Side-chain edits in a minibinder against Ata19

The target was the Ata19 protein of Actinomycetes, in a sequence that may represent a single domain. Its binding site combined helices and loops, with leucine, isoleucine, phenylalanine and proline side chains lying among serines and acidic residues.

Target sequence: MTATDDTRRDHVIELVKKALADRPHIADPDSLTADTPLGAAGVDSLDLIVIFSYFEKHWAIPFDDDVLDPGLFDTFGSLAATLLAQADAHGRELV

The starting design was a minibinder of 79 residues in three helices: SDEDALEYLERLAESAFEIIKAMTDDPEEIEEVEALYARVKEIAESDEDEDDAIDELEELLASLLRALLKAYRRKRRAQ

Predicted starting complex, target first:
Amino acid sequence: MTATDDTRRDHVIELVKKALADRPHIADPDSLTADTPLGAAGVDSLDLIVIFSYFEKHWAIPFDDDVLDPGLFDTFGSLAATLLAQADAHGRELV
Amino acid sequence: SDEDALEYLERLAESAFEIIKAMTDDPEEIEEVEALYARVKEIAESDEDEDDAIDELEELLASLLRALLKAYRRKRRAQ
């Protein structure tokens, strides 16, 4: 079965939660969904950088200025979609 | 809401600004981020339309986050 775009996005959200696992101020990671606003979860600017660094290493792709797009600053779903678009632009078929 | 979005964008910009200043001693980098953050404060205090303010803050925040990412990568490599 081929994963859907929603399934791929949800997988990226789970990876974001792993990237933030050591950040103690993030409230209740098990309750986070695609619709959760980043601000409501307490995500700050260093958290965003930690997330980008995690995905650069995890997917072995370089992130650059193109990752910094307005969808980043809204919900976990829009953040995940932005990260997934970067992976697709580098030709990665990621799970 | 638009008001919630503006507040969050300003908080992110403030956080990036403070972290960059803590990570660098380069006076040119400090001057650059101080200019970016001064513009953020001007927009946050202005009477302009909220949609226009959000668009401008997002562009400024992207610039601050690029500066933060650069500083973060440099510090990680030095360690």
């Amino acid at each position: 079965m081929t994963a859907t775009d929603d399934t791929r996005r949800d997988h990226v959200i789970e990876l974001v939660k792993k990237a933030l696992a050591d950040r103690p101020h993030i409230a209740d990671p098990d309750s986070l969904t695609a619709d959760t606003p980043l601000g409501a979860a307490g995500v700050d600017s260093l958290d965003l950088i930690v997330i980008f660094s995690y995905f650069e290493k995890h997917w072995a792709i370089p992130f650059d200025d193109d990752v910094l797009d307005p969808g980043l600053f809204d919900t976990f779903g829009s953040l995940a979609a932005t990260l997934l678009a970067q992976a697709d632009a580098h030709g990665r078929e990621l799970v | 809401s638009d008001e919630d979005a503006l507040e969050y964008l300003e908080r992110l910009a403030e956080s990036a600004f403070e972290i960059i200043k803590a990570m660098t001693d380069d006076p040119e980098e400090i001057e650059e981020v101080e200019a970016l953050y001064a513009r953020v404060k001007e927009i946050a205090e202005s009477d302009e339309d909220e949609d226009d303010a959000i668009d401008e803050l997002e562009e400024l925040l992207a610039s601050l986050l690029r500066a933060l990412l650069k500083a973060y990568r440099r510090k990680r490599r030095a360690q």

All structures and effects on binding described here came from computation, and none was measured in an experiment.

In the starting model, binder helix 1 lay against target L38, G39, V43 to L46, and F73. Helix 3 met target S45, L46, I49 and E56, along with several residues from F63 to F73. Each trial was made on the best design so far, and its edits were carried forward only if predicted binding improved.

Trial 1 combined Y8T, I19L and R73H. Binder Y8 had rested on target L38 and G39 and hydrogen-bonded to the V43 backbone, binder I19 had touched target L46, and binder R73 had bonded to target E56 and the F63 backbone. Swapping in these edits left a weaker predicted binder. T8 only grazed target G39, L19 met target S45 and L46, and H73 replaced the salt bridge to E56 with a hydrogen bond. Losing the aromatic ring or the charge pair could have been responsible.

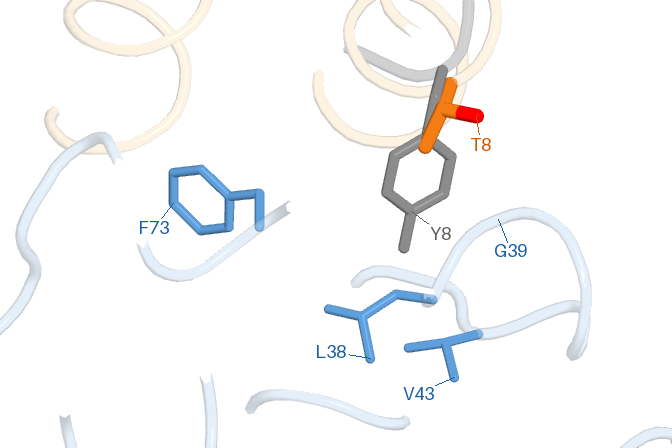
Y8T beside target L38, G39, V43 and F73, with the old side chain gray, the new one orange and target residues blue. These views use one predicted model apiece and draw its polar contacts as dashes; some don't hold up in repeat predictions, and the text doesn't count them.

Trial 2 made L61R, R66Q and Y72H in helix 3. On the target, the old residues had touched F73, D65 and L68, and L46 and I49, respectively. The model expected binding to fall sharply. It found no reliable placement for the binder, so new contacts could not be read. Putting charged or polar groups against hydrophobic surface was a plausible cause, though no single edit could be blamed.

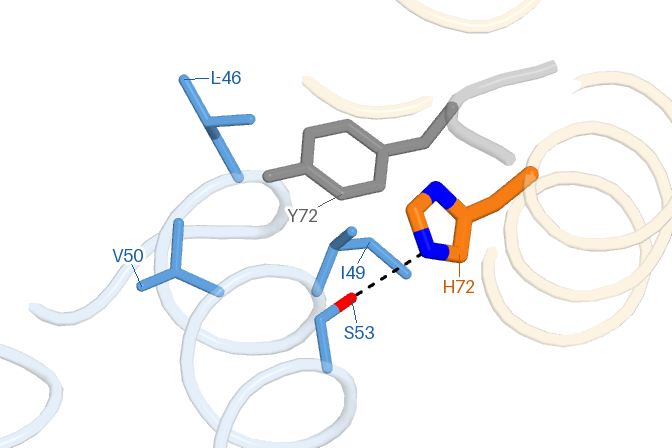
Y72H with target L46, I49, V50 and S53.

Trial 3 made L9M in helix 1, where the leucine had leaned on target F73. The predicted outcome, against the best design so far, was a wash, and L9 stayed. Methionine kept the F73 contact, and binder L12 also reached target L48. One hydrophobic side chain apparently served as well as the other.

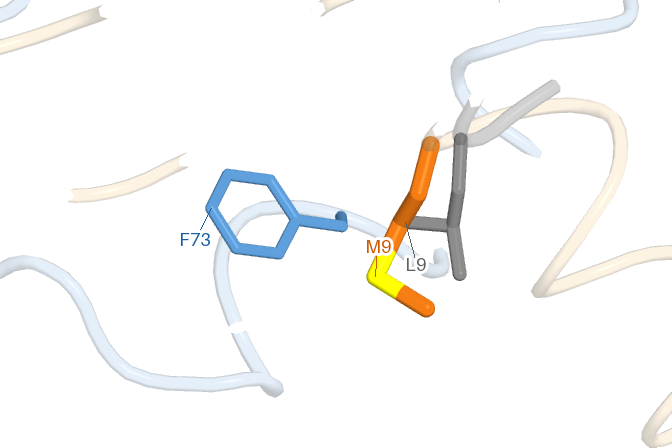
L9M with target F73.

Trial 4 made L61I in helix 3, changing another leucine that had rested on target F73. This variant improved computed binding and became the best design so far. Binder I61 and L9 now met target P70 in place of F73, and binder L12 packed against target S45 and L48. Binder L65 left target F73, and R73 lost its backbone hydrogen bond. Isoleucine branches closer to the backbone than leucine, which may have let the helices settle more favorably.

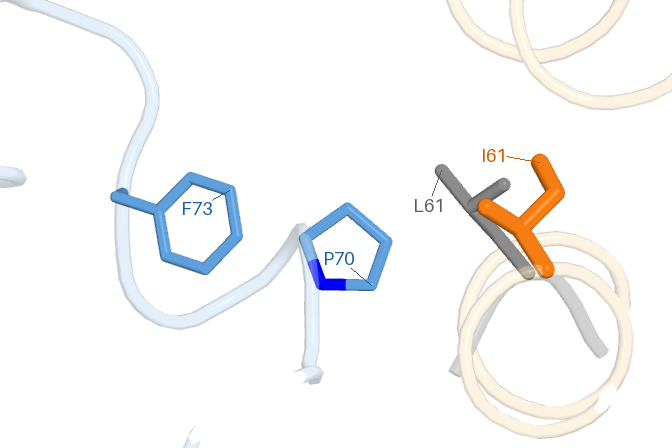
L61I with target P70 and F73.

Trial 5 made L65P within helix 3, where the leucine had contacted target S45, L48 and L68. Swapping in proline left a far weaker predicted binder, with no dependable bound arrangement. Proline lacks the amide hydrogen needed for helical bonding, so it probably distorted the helix as well as removing a central hydrophobic contact.

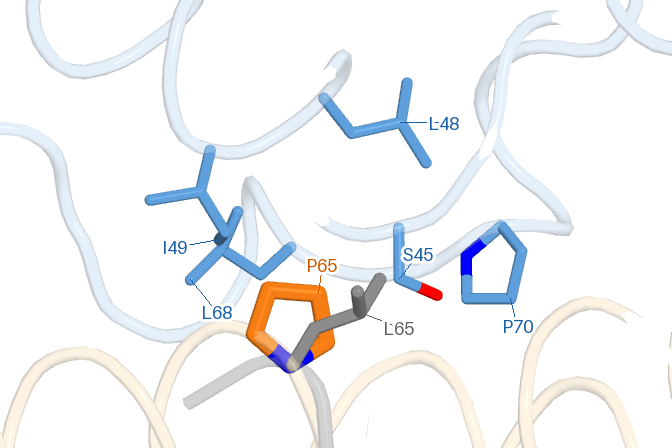
L65P laid onto the earlier design's pose, with target S45, L48, I49, L68 and P70.

Trial 6 combined Y8V, L12I and A16E in helix 1. Binder Y8 had engaged target L38, G39 and V43, binder L12 had covered target D44, S45 and L48, and binder A16 had just reached S45. The model expected a steep fall in binding. Neither V8 nor I12 held a consistent contact, although E16 hydrogen-bonded to target S45. That bond probably could not offset the lost packing, and the two β-branched residues may also have suited the helix less well.

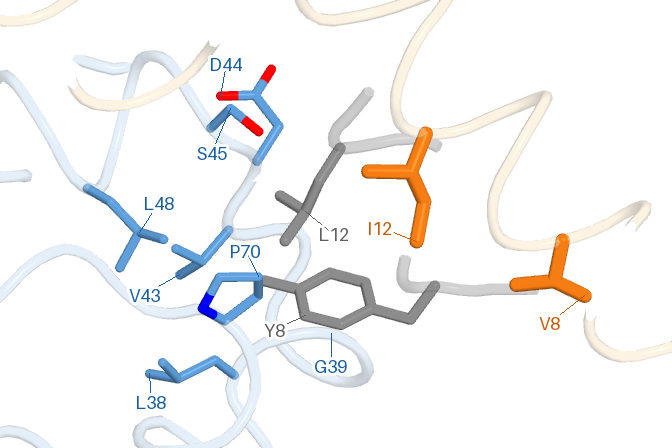
L12I and Y8V with target L38, G39, V43, D44, S45, L48 and P70.

Trial 7 made E58A in helix 3, shortening a glutamate that had lain against target P70 and G71. The computed outcome was a loss. Alanine kept only P70, binder L9 and I61 moved from target P70 to F73, and binder L65 left target L48. The glutamate had formed no salt bridge with the target, so its reach may have mattered more than its charge.

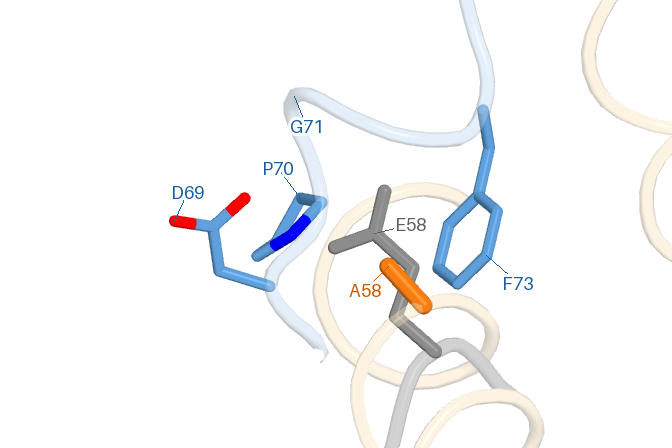
E58A with target D69, P70, G71 and F73.

Trial 8 combined A16L, L68M and Y72I. Binder A16 had skimmed target S45, binder L68 had rested on target S45 and I49, and binder Y72 had covered target L46 and I49. The variant reduced predicted binding. The binder shifted, with L16 on target S45, M68 on target I49, and I72 only brushing target I49 and S53. Binder E58 also approached the like-charged target D74. Both that repulsion and the loss of the tyrosine ring may have contributed.

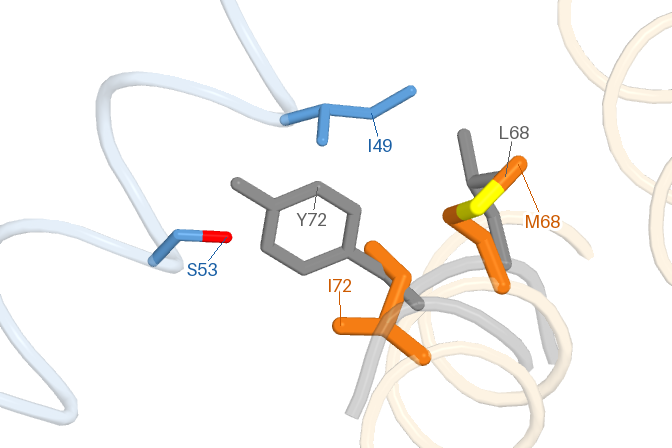
Y72I and L68M with target I49 and S53, the old binder laid onto the new pose.

Trial 9 combined S15V, I61M and R73K. Binder S15 had lightly touched target D44, S45 and L46, binder I61 had sat on target P70, and binder R73 had paired with target E56. Swapping in these edits gave a stronger predicted binder, and all three were carried forward. In a shifted pose, V15 packed against target S45, M61 reached target F73, and K73 formed a salt bridge with target D64. Binder L9 and L12 joined M61 on F73, and binder I19 gained target I49. The hydrophobic cluster around F73 offered a likely reason, but this trial did not separate the edits.

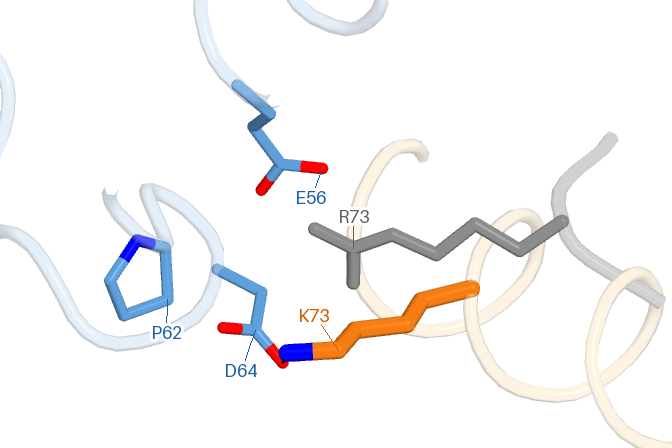
R73K with target E56, P62 and D64.

Trial 10 combined E18D, A35S and L69R. Binder E18 in helix 1 and A35 in helix 2 had made no lasting target contact, whereas L69 in helix 3 had rested on target F52. The model expected binding to fall. D18 and S35 stayed out of the interface. R69 formed salt bridges with target E56 and D65, hydrogen-bonded to the F63 backbone and lay along target I49 and L68. These bonds may not have repaid the cost of burying a charge and giving up F52.

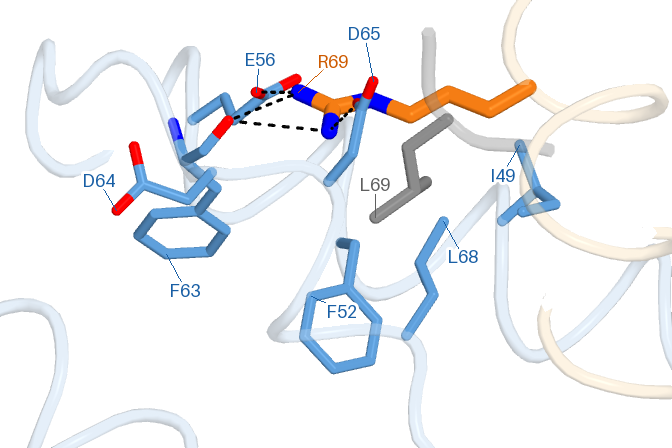
L69R with target I49, F52, E56, F63, D64, D65 and L68.

Trial 11 combined R39E in helix 2, E48G in a loop and A62V in helix 3. Of the old residues, only A62 had steadily touched the target, at P70. The predicted outcome was essentially a tie, and the edits were not kept. V62 extended to target L68 and F73, while E39 and G48 remained uninvolved. The added contacts brought no evident benefit.

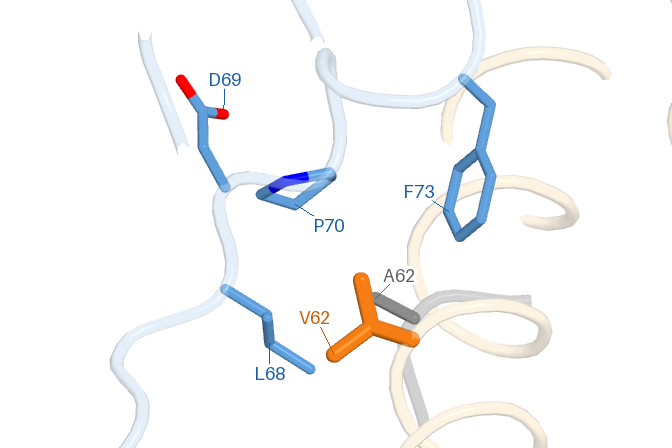
A62V with target L68, D69, P70 and F73.

Trial 12 enlarged three helix 1 residues through V15L, A16Q and I19Y. Binder V15 and, more faintly, A16 had touched target S45, while binder I19 had covered target L46 and I49. The variant greatly reduced modelled binding. L15 only skimmed target D44 and S45, Q16 made a backbone hydrogen bond with S45, and Y19 lay on target S45 and L46. Binder E58 again neared target D74. The combined bulk may have kept helix 1 from seating well.

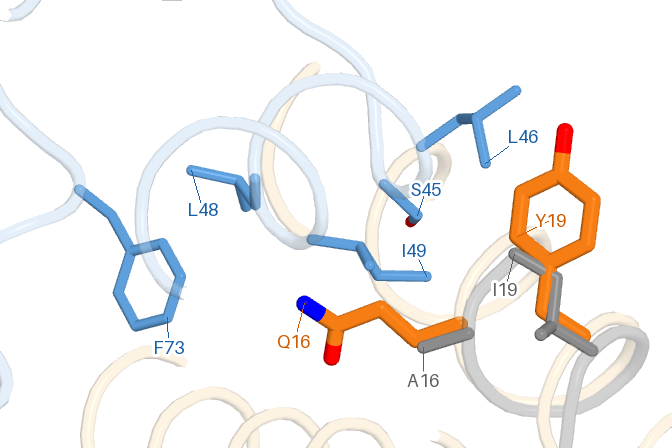
I19Y and A16Q with target S45, L46, L48, I49 and F73.

Trial 13 made M61L, restoring the starting residue where methionine had contacted target F73. Swapping in leucine left a much weaker predicted binder. L61 still touched F73, but binder E59 and A62 lost target P70, and binder I19 lost target I49. The flexible, unbranched methionine probably allowed a fit that leucine did not. Leucine had also trailed isoleucine in trial 4, which suggested that shape mattered here beyond hydrophobicity.

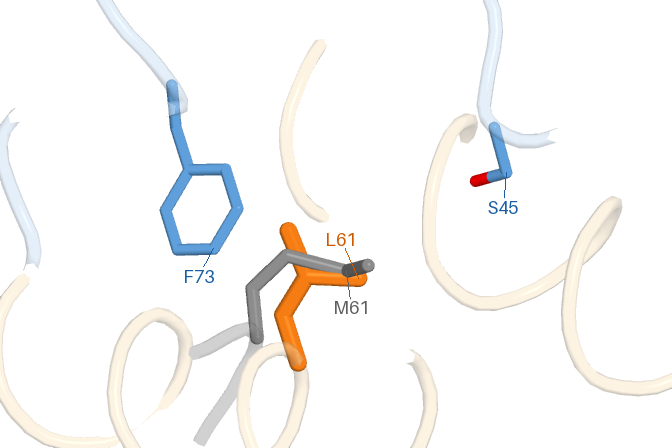
M61L with target S45 and F73.

Trial 14 made A62V alone, at the alanine lying against target P70. The model expected binding to hold, so A62 remained. Valine again touched target L68, P70 and F73. The position seemed to have room for a slightly larger side chain without needing one, and the agreement with trial 11 suggested that R39E and E48G together had mattered little.

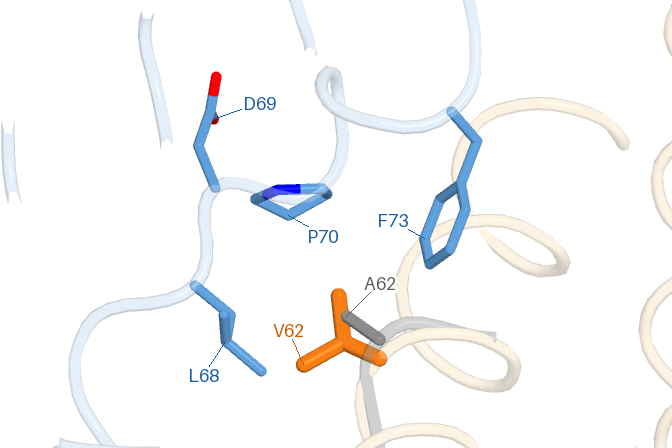
A62V as a single edit, with target L68, D69, P70 and F73.

Trial 15 made L69R alone, replacing the leucine on target F52. The computed outcome, against the best design so far, was a large loss. The binder shifted, R69 lay against target S45 with a backbone hydrogen bond, and binder L9 and L12 came away from target F73. The salt bridges of trial 10 did not recur, and the contacts did not explain why the poses differed. Both trials suggested that arginine suited this hydrophobic patch poorly.

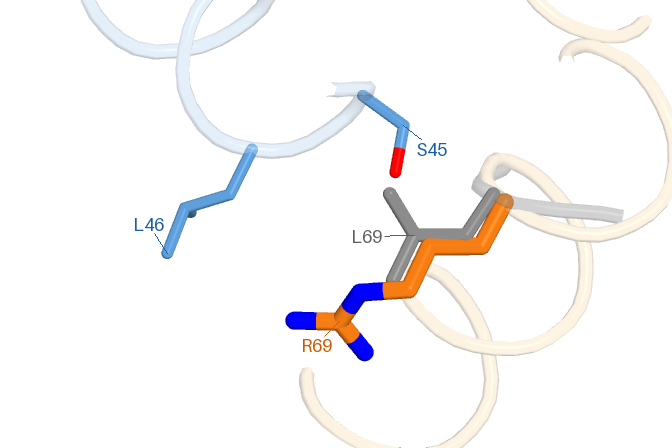
L69R with target S45 and L46, the old binder laid onto the new pose.

Trial 16 combined E58H, R66N and L69F in helix 3. Binder E58 had rested on target P70, binder R66 had brushed the target loop from D64 to V67, and binder L69 had met target F52. The variant sharply reduced predicted binding. H58 moved to target G71, N66 hydrogen-bonded to the backbone of target V67 and L68, and F69 spread across target I49, F52, S53, F63, V67 and L68. However, binder L9 and L12 lost target F73, and binder I19 lost target I49. The local gains may have come at the expense of helix 1.

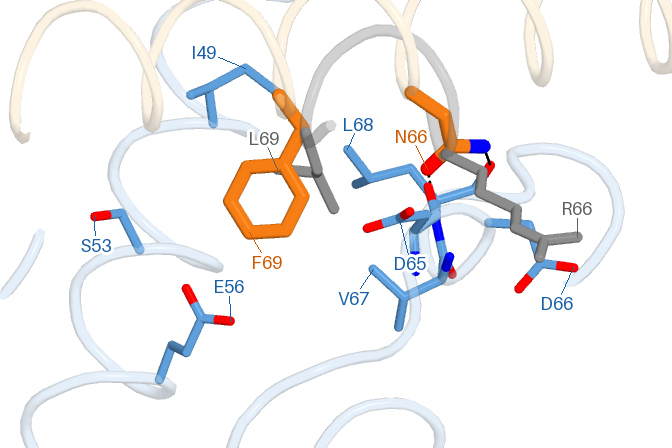
L69F and R66N with target I49, S53, E56, D65, D66, V67 and L68.

Trial 17 made I19L alone, where isoleucine had spanned target L46 and I49. Swapping in leucine left a binder predicted to be about equally good, and I19 was retained. L19 touched target S45 and L46, and binder L12 added packing against S45. This tolerance hinted that the loss in trial 1 had come from Y8T or R73H, although the surrounding design had since changed.

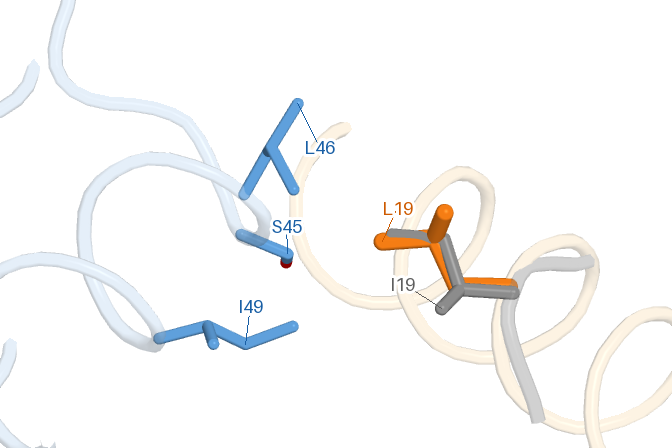
I19L with target S45, L46 and I49.

The best design overall came from trial 9 and differed from the start by S15V, L61M (by way of isoleucine) and R73K. It was predicted to bind far better than the starting design, and its interface was modelled with confidence.

Final sequence: SDEDALEYLERLAEVAFEIIKAMTDDPEEIEEVEALYARVKEIAESDEDEDDAIDELEELMASLLRALLKAYKRKRRAQ

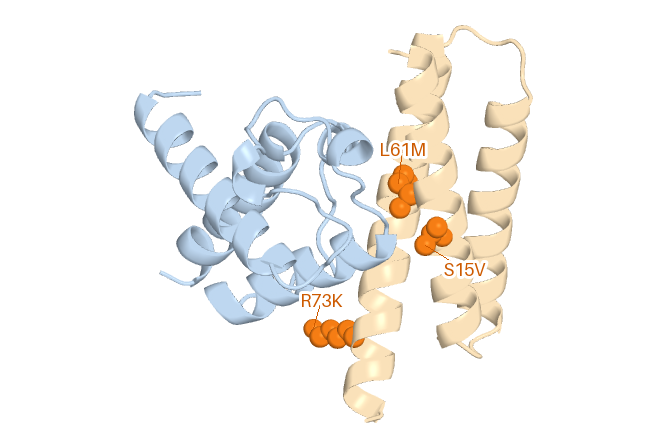
The final complex, with the target pale blue, the binder pale orange and the side chains that differ from the start as orange spheres.

Taken together, the predictions favored a binder that gathered hydrophobic side chains around target F73, using L9, L12, M61 and L65. Methionine was strongly preferred to leucine at position 61 in the final design. Binder L65 and L69 covered target F52, and binder I19, L68 and Y72 covered target I49. Around this core, the favored design placed Y8 against target L38, G39 and V43, V15 on target S45, E58 on target P70, and the positive K73 and R76 opposite target D64 and E56. Of these outer positions, only 58 was tested alone, and there glutamate outperformed alanine.

Conservative hydrophobic changes at binder positions 9, 19 and 62 were tolerated without predicted gain. The predictions disfavored proline at 65 and arginine at 69 and, on the weaker evidence of combined edits, smaller residues at 8 and 72 or added bulk across 15, 16 and 19. They favored keeping both helices seated on the hydrophobic surface over adding contacts at any one position.